# Fitting an antibody to a mixed charged and nonpolar site

A surface that mixes charged, polar and nonpolar groups poses a difficult chemical problem: a binder must displace water from the nonpolar parts while supplying partners for any polar groups it buries. The ChrR-like cupin domain-containing protein from Pseudomonadota presented such a site, with a loop bearing lysine, glutamine and glutamate beside partly hydrophobic strands.

Target sequence: MESILDVIKQEWEQPKGFDPGIEQIVVNDTLDETNKKGIRTRFVRFAPGAKTQVKFIHDYHEEVYLVQGDQILLDEGELQPLQAYQQGHYFTRPAGTFHGPFSSNSGCILLEVHYYNK

Starting antibody Fv: VH: EVQLVESGGSVVQPGRALRLSCAASGIILYNNKIYWVRQAPGKGLEWLGVIRAFRGDTYYADSVKGRFTISRDNSKNTLYLQMNSLRIEDTAVYYCAKILSTFGLIPTRTMVWGQGTTVTVSS VL: QSVLTQPRSVSGSPGQSVTISCTGTSSDGRDYKVDSWYQQHPGKAPKFMIYDTRPSDSGVPDRFSGSKSGNTASLIISGLQAEDEADYYCSSKAGNNSLVFGGGTQLTVL

This is the structural model for those sequences.
Amino acid sequence: MESILDVIKQEWEQPKGFDPGIEQIVVNDTLDETNKKGIRTRFVRFAPGAKTQVKFIHDYHEEVYLVQGDQILLDEGELQPLQAYQQGHYFTRPAGTFHGPFSSNSGCILLEVHYYNK
Amino acid sequence: EVQLVESGGSVVQPGRALRLSCAASGIILYNNKIYWVRQAPGKGLEWLGVIRAFRGDTYYADSVKGRFTISRDNSKNTLYLQMNSLRIEDTAVYYCAKILSTFGLIPTRTMVWGQGTTVTVSS
Amino acid sequence: QSVLTQPRSVSGSPGQSVTISCTGTSSDGRDYKVDSWYQQHPGKAPKFMIYDTRPSDSGVPDRFSGSKSGNTASLIISGLQAEDEADYYCSSKAGNNSLVFGGGTQLTVL
């Protein structure tokens, strides 16, 4: 079914447990974690200077496109910069891959696709 | 342009039921989160509930939980507020509303309200 | 009872500044963070005025602003005008699945 969404008409919302400077707009959500199927597409926004504190892991696959700004991979312990990414970088993360924590100096917008293989 | 138009308000007796409608244009309700809010005469704004995009999970204020139900008809792009076991204190102007945010690193926010529909519960 | 507490009324003279406070309180220990302010003239639907501490769009006069300290937010109206006489509500999304309003403050311009 075709779905047309105007993201400039959406509400940014903060995922539970995230730093106040990190918000999302979900644009498609059929992800069913109980039955391990479906897809979720969202935009994630980091305000300038926002960061996460710990690594992430999940049982769905994830693909991420850095739409705007910068993202910095941090070491989990001391949160020191390990690697910098910028607009145009694309990430593919198989299910069960640890990733993060992250920060952003200028702020960033990410496009994320979460999915199970069926 | 996003527009929301409420309808279905009327005068009803206590204990009766009434269904309000919220017709949307400029958005597809399936993709959008919509709030219901009311205002009793001479009183403040009171949030009643919300329906989320996609799966359409609903959440309600304690004051109406169990009596009011929000539903969505995607083919008509219309929301409904089913109000059961109406009480005199449910007398109010009822609004549906949508929060709009800009897309960017430092978003702004505004809200679209309908003009409201009036429910009067009296014997 | 609202978990967001506002004064019932405030007043000011044209040209002066007024401040309307809003404090989030909760008997269950949660702090409600006020994120918005609305203006409502009699007989009209509410108008969204302030998101966080700034006017929501270019249609809101610059004399409206907000501030935040802890769980208290303030709406600040400088250069008060007669048309600012209205009811003002603070609100909090209290997470993503609700929209909590304060009890409202009646502003009188004398």

All structures and effects described here were computed, with each outcome decided by a prediction of the interface and none by experiment. Antibody residues are marked HC (heavy chain) or LC (light chain), and numbering is sequential along each chain. Each variant was compared with its parent, the best design at that point.

## 1. HC tyrosine 35 to leucine and isoleucine 99 to glutamate

HC Tyr35 and HC Ile99 both lay against target Glu11, and the tyrosine also hydrogen-bonded to it. Replacing them caused a large predicted loss.

The complex could not be modelled reliably. Removing a hydrogen-bond donor while adding a negative charge probably made a poor environment for the target carboxylate, although the two effects were not separated.

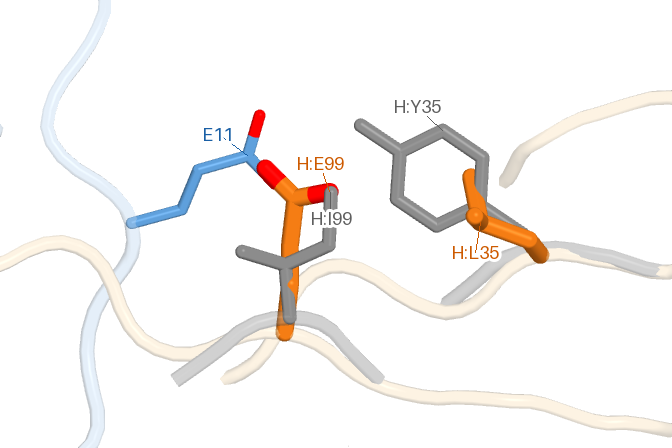
HC Leu35 and Glu99 are overlaid on the parent pose near target Glu11, with old side chains gray, new ones orange and the target blue. In every panel, a dashed line is a polar contact in that particular model; the description keeps to bonds found in a majority of the models.

## 2. HC serine 101 to phenylalanine

HC Ser101, in CDR-H3, shared a backbone-to-backbone hydrogen bond with target Gln10. The phenylalanine variant was predicted to bind much more weakly.

No dependable pose emerged. Phenylalanine offers the same backbone groups, so the likely problem was a ring too bulky to let the two main chains meet.

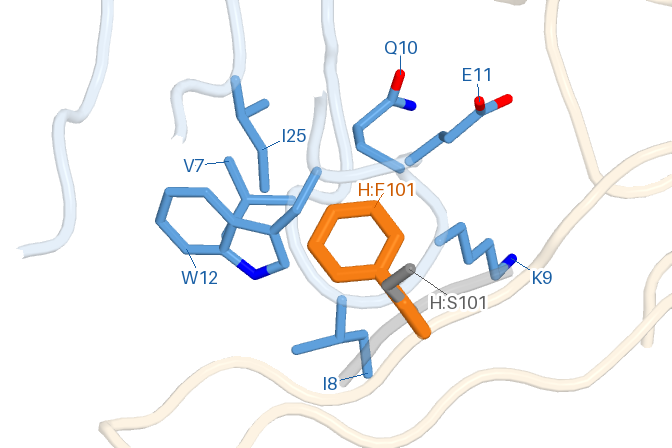
HC Phe101 is overlaid on the parent pose beside target Val7 through Trp12 and Ile25.

## 3. HC glycine 26 to proline and arginine 52 to histidine

The HC Gly26 backbone hydrogen-bonded to target Lys9, while HC Arg52 formed a salt bridge with target Glu13. The predicted effect was strongly negative.

The binding geometry became uncertain. Proline may have distorted CDR-H1, and histidine, shorter and mostly neutral, was probably a poor substitute in the salt bridge.

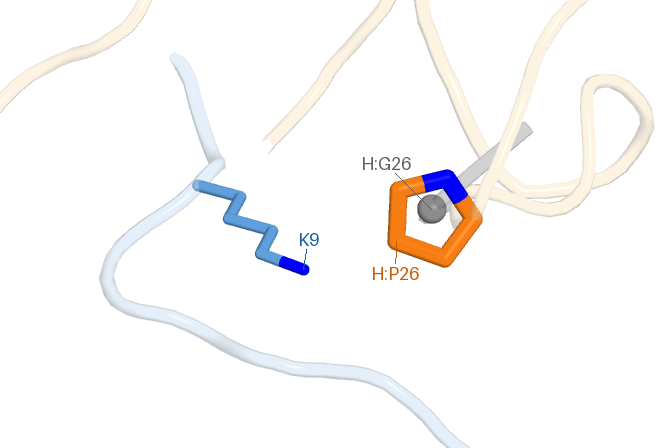
HC Pro26 is superimposed on the parent pose near target Lys9.

## 4. HC alanine 53 to lysine and glycine 104 to serine

HC Ala53, in CDR-H2, had no consistent target contact, and HC Gly104 only grazed target Trp12, Arg45 and Ile109. Predicted binding was improved, and this variant became the parent.

HC Lys53 hydrogen-bonded to target Gln10 and the Val26 backbone, while the backbones of HC Ser104 and Asn31 bonded to target Arg45 and Gln10, respectively. These additions apparently outweighed the loss of contacts from HC Arg55 to target Asp29 and Leu31, and from HC Phe54 to target Asn28. Neither mutation could be credited alone.

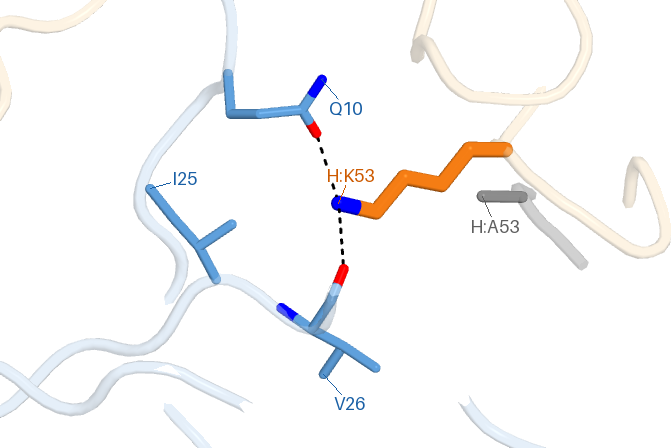
HC Lys53 replaces alanine beside target Gln10, Ile25 and Val26.

## 5. HC leucine 100 to tyrosine and phenylalanine 103 to methionine

HC Leu100 rested against target Lys9. HC Phe103 occupied a hydrophobic patch formed by target Val7, Ile8, Trp12, Phe43 and Ile109. Together, the mutations were expected to reduce affinity.

HC Met103 touched the same patch, and HC Tyr100 reached target Gln10 as well as Lys9. Among other shifts, HC Gly26 lost its bond to target Lys9. A flexible methionine may have fitted less snugly than a rigid ring, or the tyrosine may have disturbed its neighbors.

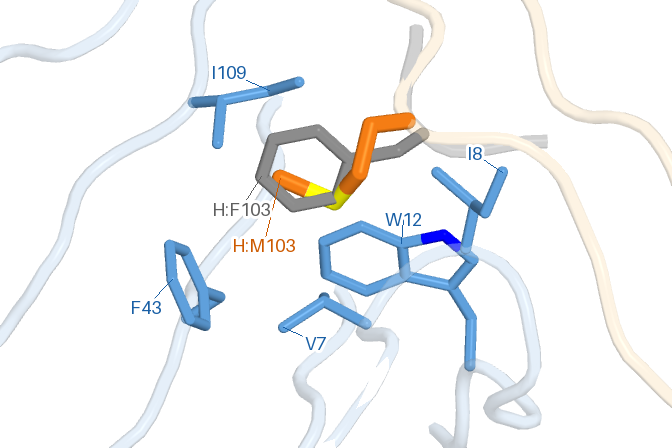
HC Met103 replaces phenylalanine among target Val7, Ile8, Trp12, Phe43 and Ile109.

## 6. HC serine 101 to arginine

In this parent, HC Ser101 hydrogen-bonded to the target Gln10 backbone and touched Trp12. Arginine sharply reduced predicted binding.

The antibody could not be placed with confidence. As with phenylalanine, the result suggested too little room for a large side chain.

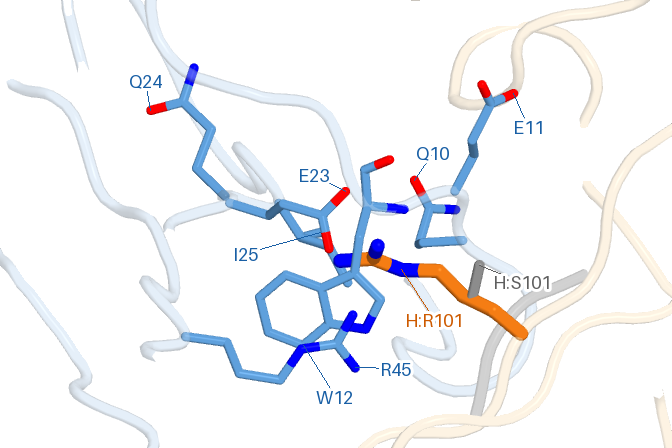
HC Arg101 is overlaid on the parent pose amid target residues including Gln10, Trp12, Glu23 and Arg45.

## 7. HC isoleucine 27 to lysine and LC tyrosine 51 to arginine

HC Ile27 contacted target Lys9, and the framework residue LC Tyr51 brushed target Glu23. The pair of mutations produced a large predicted loss.

There was no reliable structure to explain it. Repulsion between HC Lys27 and target Lys9 was plausible, but losing the framework tyrosine might also have mattered.

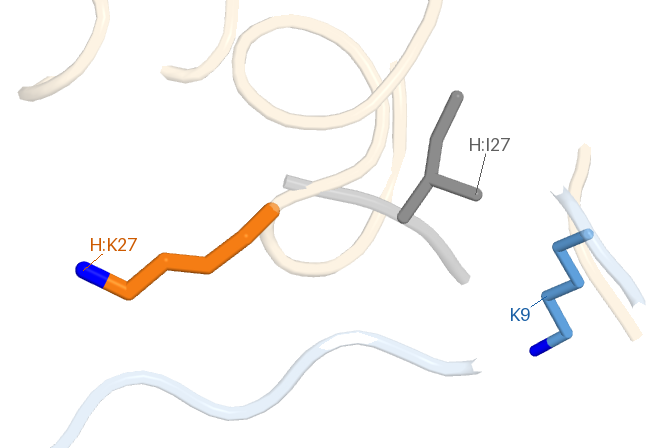
HC Lys27 is superimposed on the parent pose beside target Lys9.

## 8. HC proline 107 to aspartate

HC Pro107, in CDR-H3, made only marginal contact with target Arg45. Predicted binding was essentially unchanged, and the parent was kept.

HC Asp107 formed a salt bridge with target Arg45 but also approached target Glu23. That repulsion, along with the cost of desolvating a carboxylate, may have cancelled the attraction.

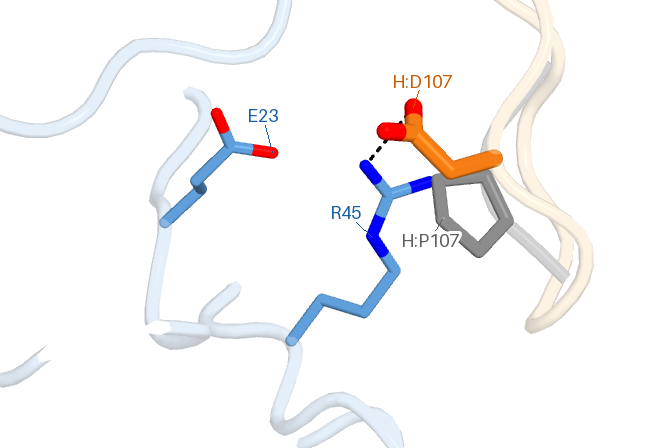
HC Asp107 replaces proline near target Glu23 and Arg45.

## 9. HC lysine 98 to tryptophan and proline 107 to valine

HC Lys98 hydrogen-bonded to the target Lys9 backbone, whereas HC Pro107 just reached target Arg45. This variant was predicted to bind far more weakly.

Its pose was unresolved. Because HC position 107 had tolerated aspartate, the bulky tryptophan was the likelier cause, though valine was never tested alone.

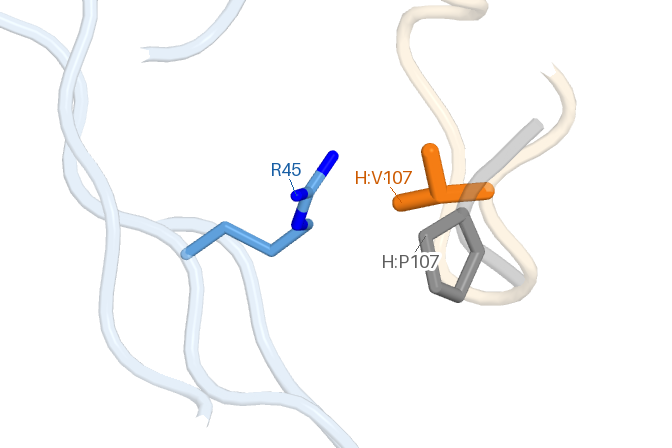
HC Val107 replaces proline near target Arg45.

## 10. HC isoleucine 99 to phenylalanine and phenylalanine 103 to lysine

HC Ile99 lay against target Glu11, and HC Phe103 covered the hydrophobic patch. The predicted effect was large and negative.

HC Phe99 still touched target Glu11, but HC Lys103 left the patch and merely skimmed target Arg45. HC Thr102 lost its backbone bond to target Trp12, while HC Ser101 gained one to target Ile8. The cost of burying a charge among nonpolar groups probably contributed to this rearrangement.

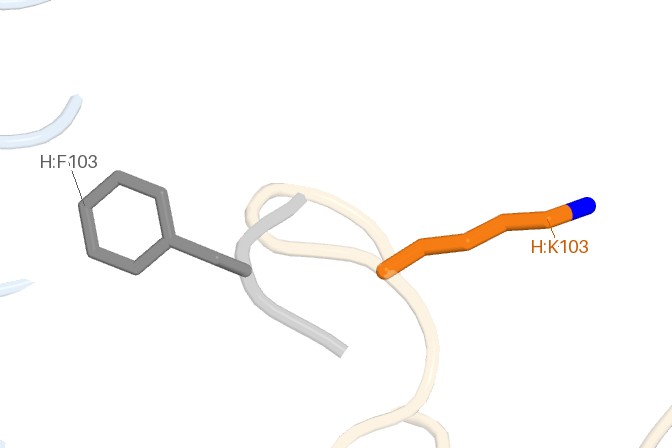
HC Lys103 is shown with the parent overlaid on the new pose and no target residue near enough to draw.

## 11. HC leucine 100 to aspartate and leucine 105 to threonine

HC Leu100 touched target Lys9, and HC Leu105 nestled against target Gln68, Gly107, Cys108 and Ile109. Predicted binding was greatly reduced.

No trustworthy complex was obtained. Both replacements were smaller and more polar, so lost nonpolar packing may have outweighed any attraction between aspartate and the target lysine.

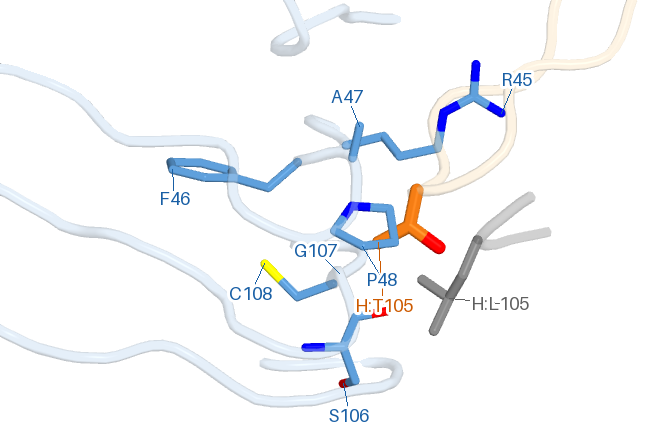
HC Thr105 is overlaid on the parent pose near target residues including Arg45, Gly107 and Cys108.

## 12. HC leucine 100 to isoleucine and LC asparagine 96 to aspartate

HC Leu100 adjoined target Lys9. LC Asn96, in CDR-L3, touched target Glu13 and hydrogen-bonded to the Gln14 backbone. The variant was predicted to bind more tightly, and both mutations were carried forward.

HC Ile100 preserved the lysine contact. LC Asp96 kept the asparagine's interactions and added packing against target Gln14, despite lying near the like charge of Glu13. The contacts did not clearly explain the gain or identify the mutation responsible.

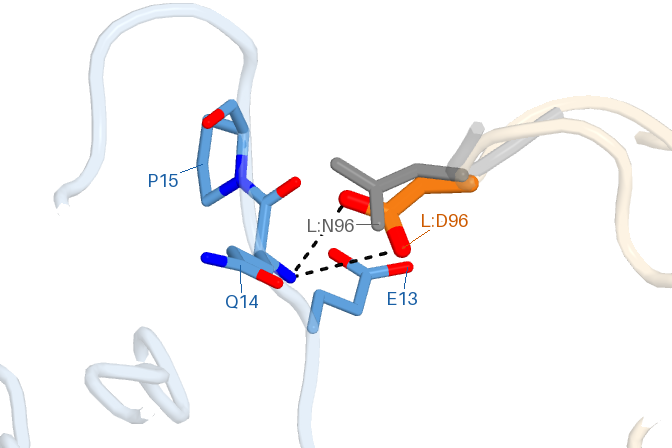
LC Asp96 replaces asparagine beside target Glu13, Gln14 and Pro15.

## 13. HC serine 101 to aspartate

HC Ser101 now hydrogen-bonded to the backbones of target Gln10 and Trp12 and leaned against the tryptophan. Aspartate gave a predicted gain and was retained in the new parent.

HC Asp101 maintained these interactions and also packed against target Glu11. Unlike phenylalanine or arginine, it was apparently compact enough to add contact without separating the backbones.

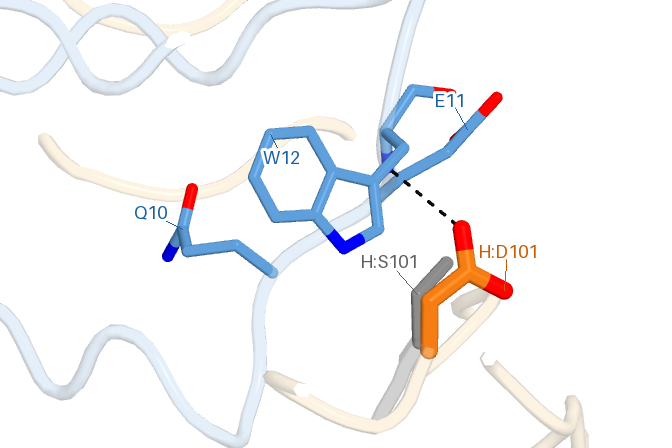
HC Asp101 replaces serine alongside target Gln10, Glu11 and Trp12.

## 14. HC asparagine 31 to glycine and phenylalanine 103 to histidine

HC Asn31, in CDR-H1, hydrogen-bonded to target Ser3, Ile4 and Gln10 and touched Leu5, while HC Phe103 sat in the hydrophobic patch. The mutations were expected to reduce affinity substantially.

HC Gly31 kept only the backbone bond to target Gln10, and HC His103 no longer reached target Val7 or Phe43. HC Lys53 and Phe54 also lost contacts. Both the missing amide side chain and the smaller, more polar ring probably contributed.

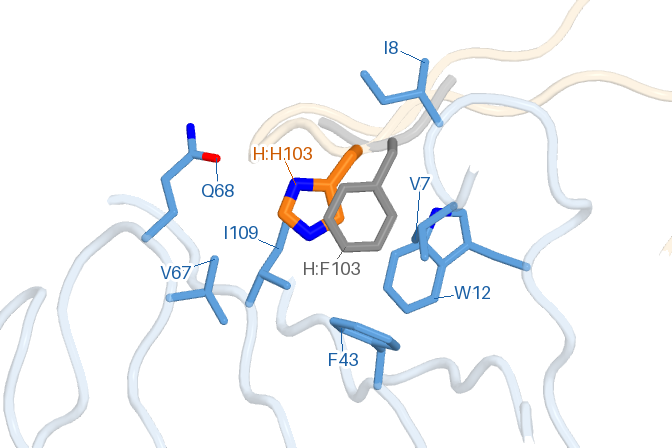
HC His103 replaces phenylalanine among target residues including Val7, Ile8, Trp12, Phe43 and Ile109.

## 15. HC phenylalanine 103 to leucine and LC aspartate 96 to serine

HC Phe103 spanned the hydrophobic patch, and LC Asp96 engaged target Glu13 and Gln14. Predicted binding was reduced, so the parent was kept.

HC Leu103 reached only target Trp12 and Phe43, and LC Ser96 lost the hydrogen bond to the target Gln14 backbone. Each side chain seemed too small to reproduce its predecessor's contacts.

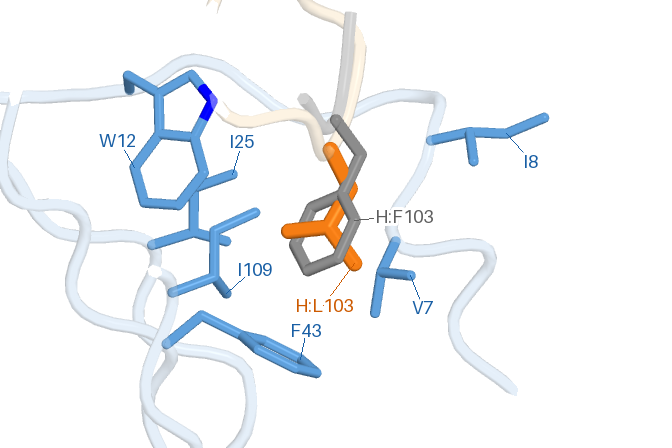
HC Leu103 replaces phenylalanine near target Val7, Ile8, Trp12, Ile25, Phe43 and Ile109.

## What the target asked of a binder

Variant 13 was the best design and was predicted to bind much more tightly than the starting antibody. It combined HC Lys53, Ile100, Asp101 and Ser104 with LC Asp96.

Final sequence: VH: EVQLVESGGSVVQPGRALRLSCAASGIILYNNKIYWVRQAPGKGLEWLGVIRKFRGDTYYADSVKGRFTISRDNSKNTLYLQMNSLRIEDTAVYYCAKIIDTFSLIPTRTMVWGQGTTVTVSS VL: QSVLTQPRSVSGSPGQSVTISCTGTSSDGRDYKVDSWYQQHPGKAPKFMIYDTRPSDSGVPDRFSGSKSGNTASLIISGLQAEDEADYYCSSKAGDNSLVFGGGTQLTVL

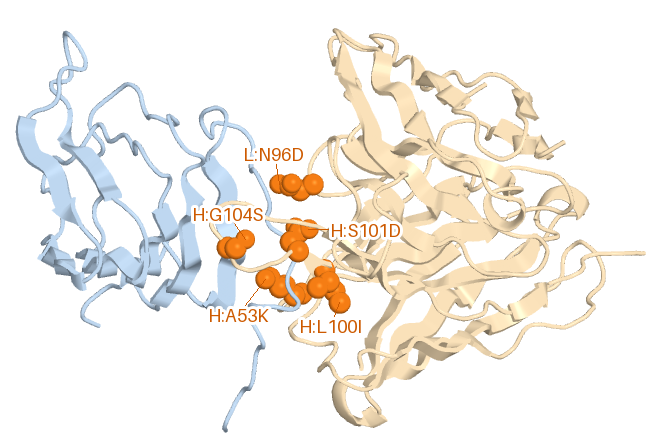
The final complex is shown with the target pale blue, the antibody pale orange and the mutated side chains as orange spheres.

The predictions favored a CDR-H3 that paired with the target backbone through a compact polar residue at HC 101, preferably aspartate. They also favored nonpolar side chains around it: HC Phe103 on the patch containing target Trp12, HC Leu105 near target Ile109, and an aliphatic residue at HC 100 against target Lys9. Every variant lacking HC Phe103 fared worse, although each carried a second mutation.

Polar partners completed the modelled interface. HC Lys33, Tyr35 and Arg52 and LC Lys93 met the acidic pair of target Glu11 and Glu13, while HC Asn31, Lys53 and Lys98 and LC Asp96 hydrogen-bonded to the target backbone. The predictions argued against bulk at HC 101 and, less directly, against putting charge in the hydrophobic patch or removing these polar partners. A new salt bridge beside a like charge offered no predicted advantage.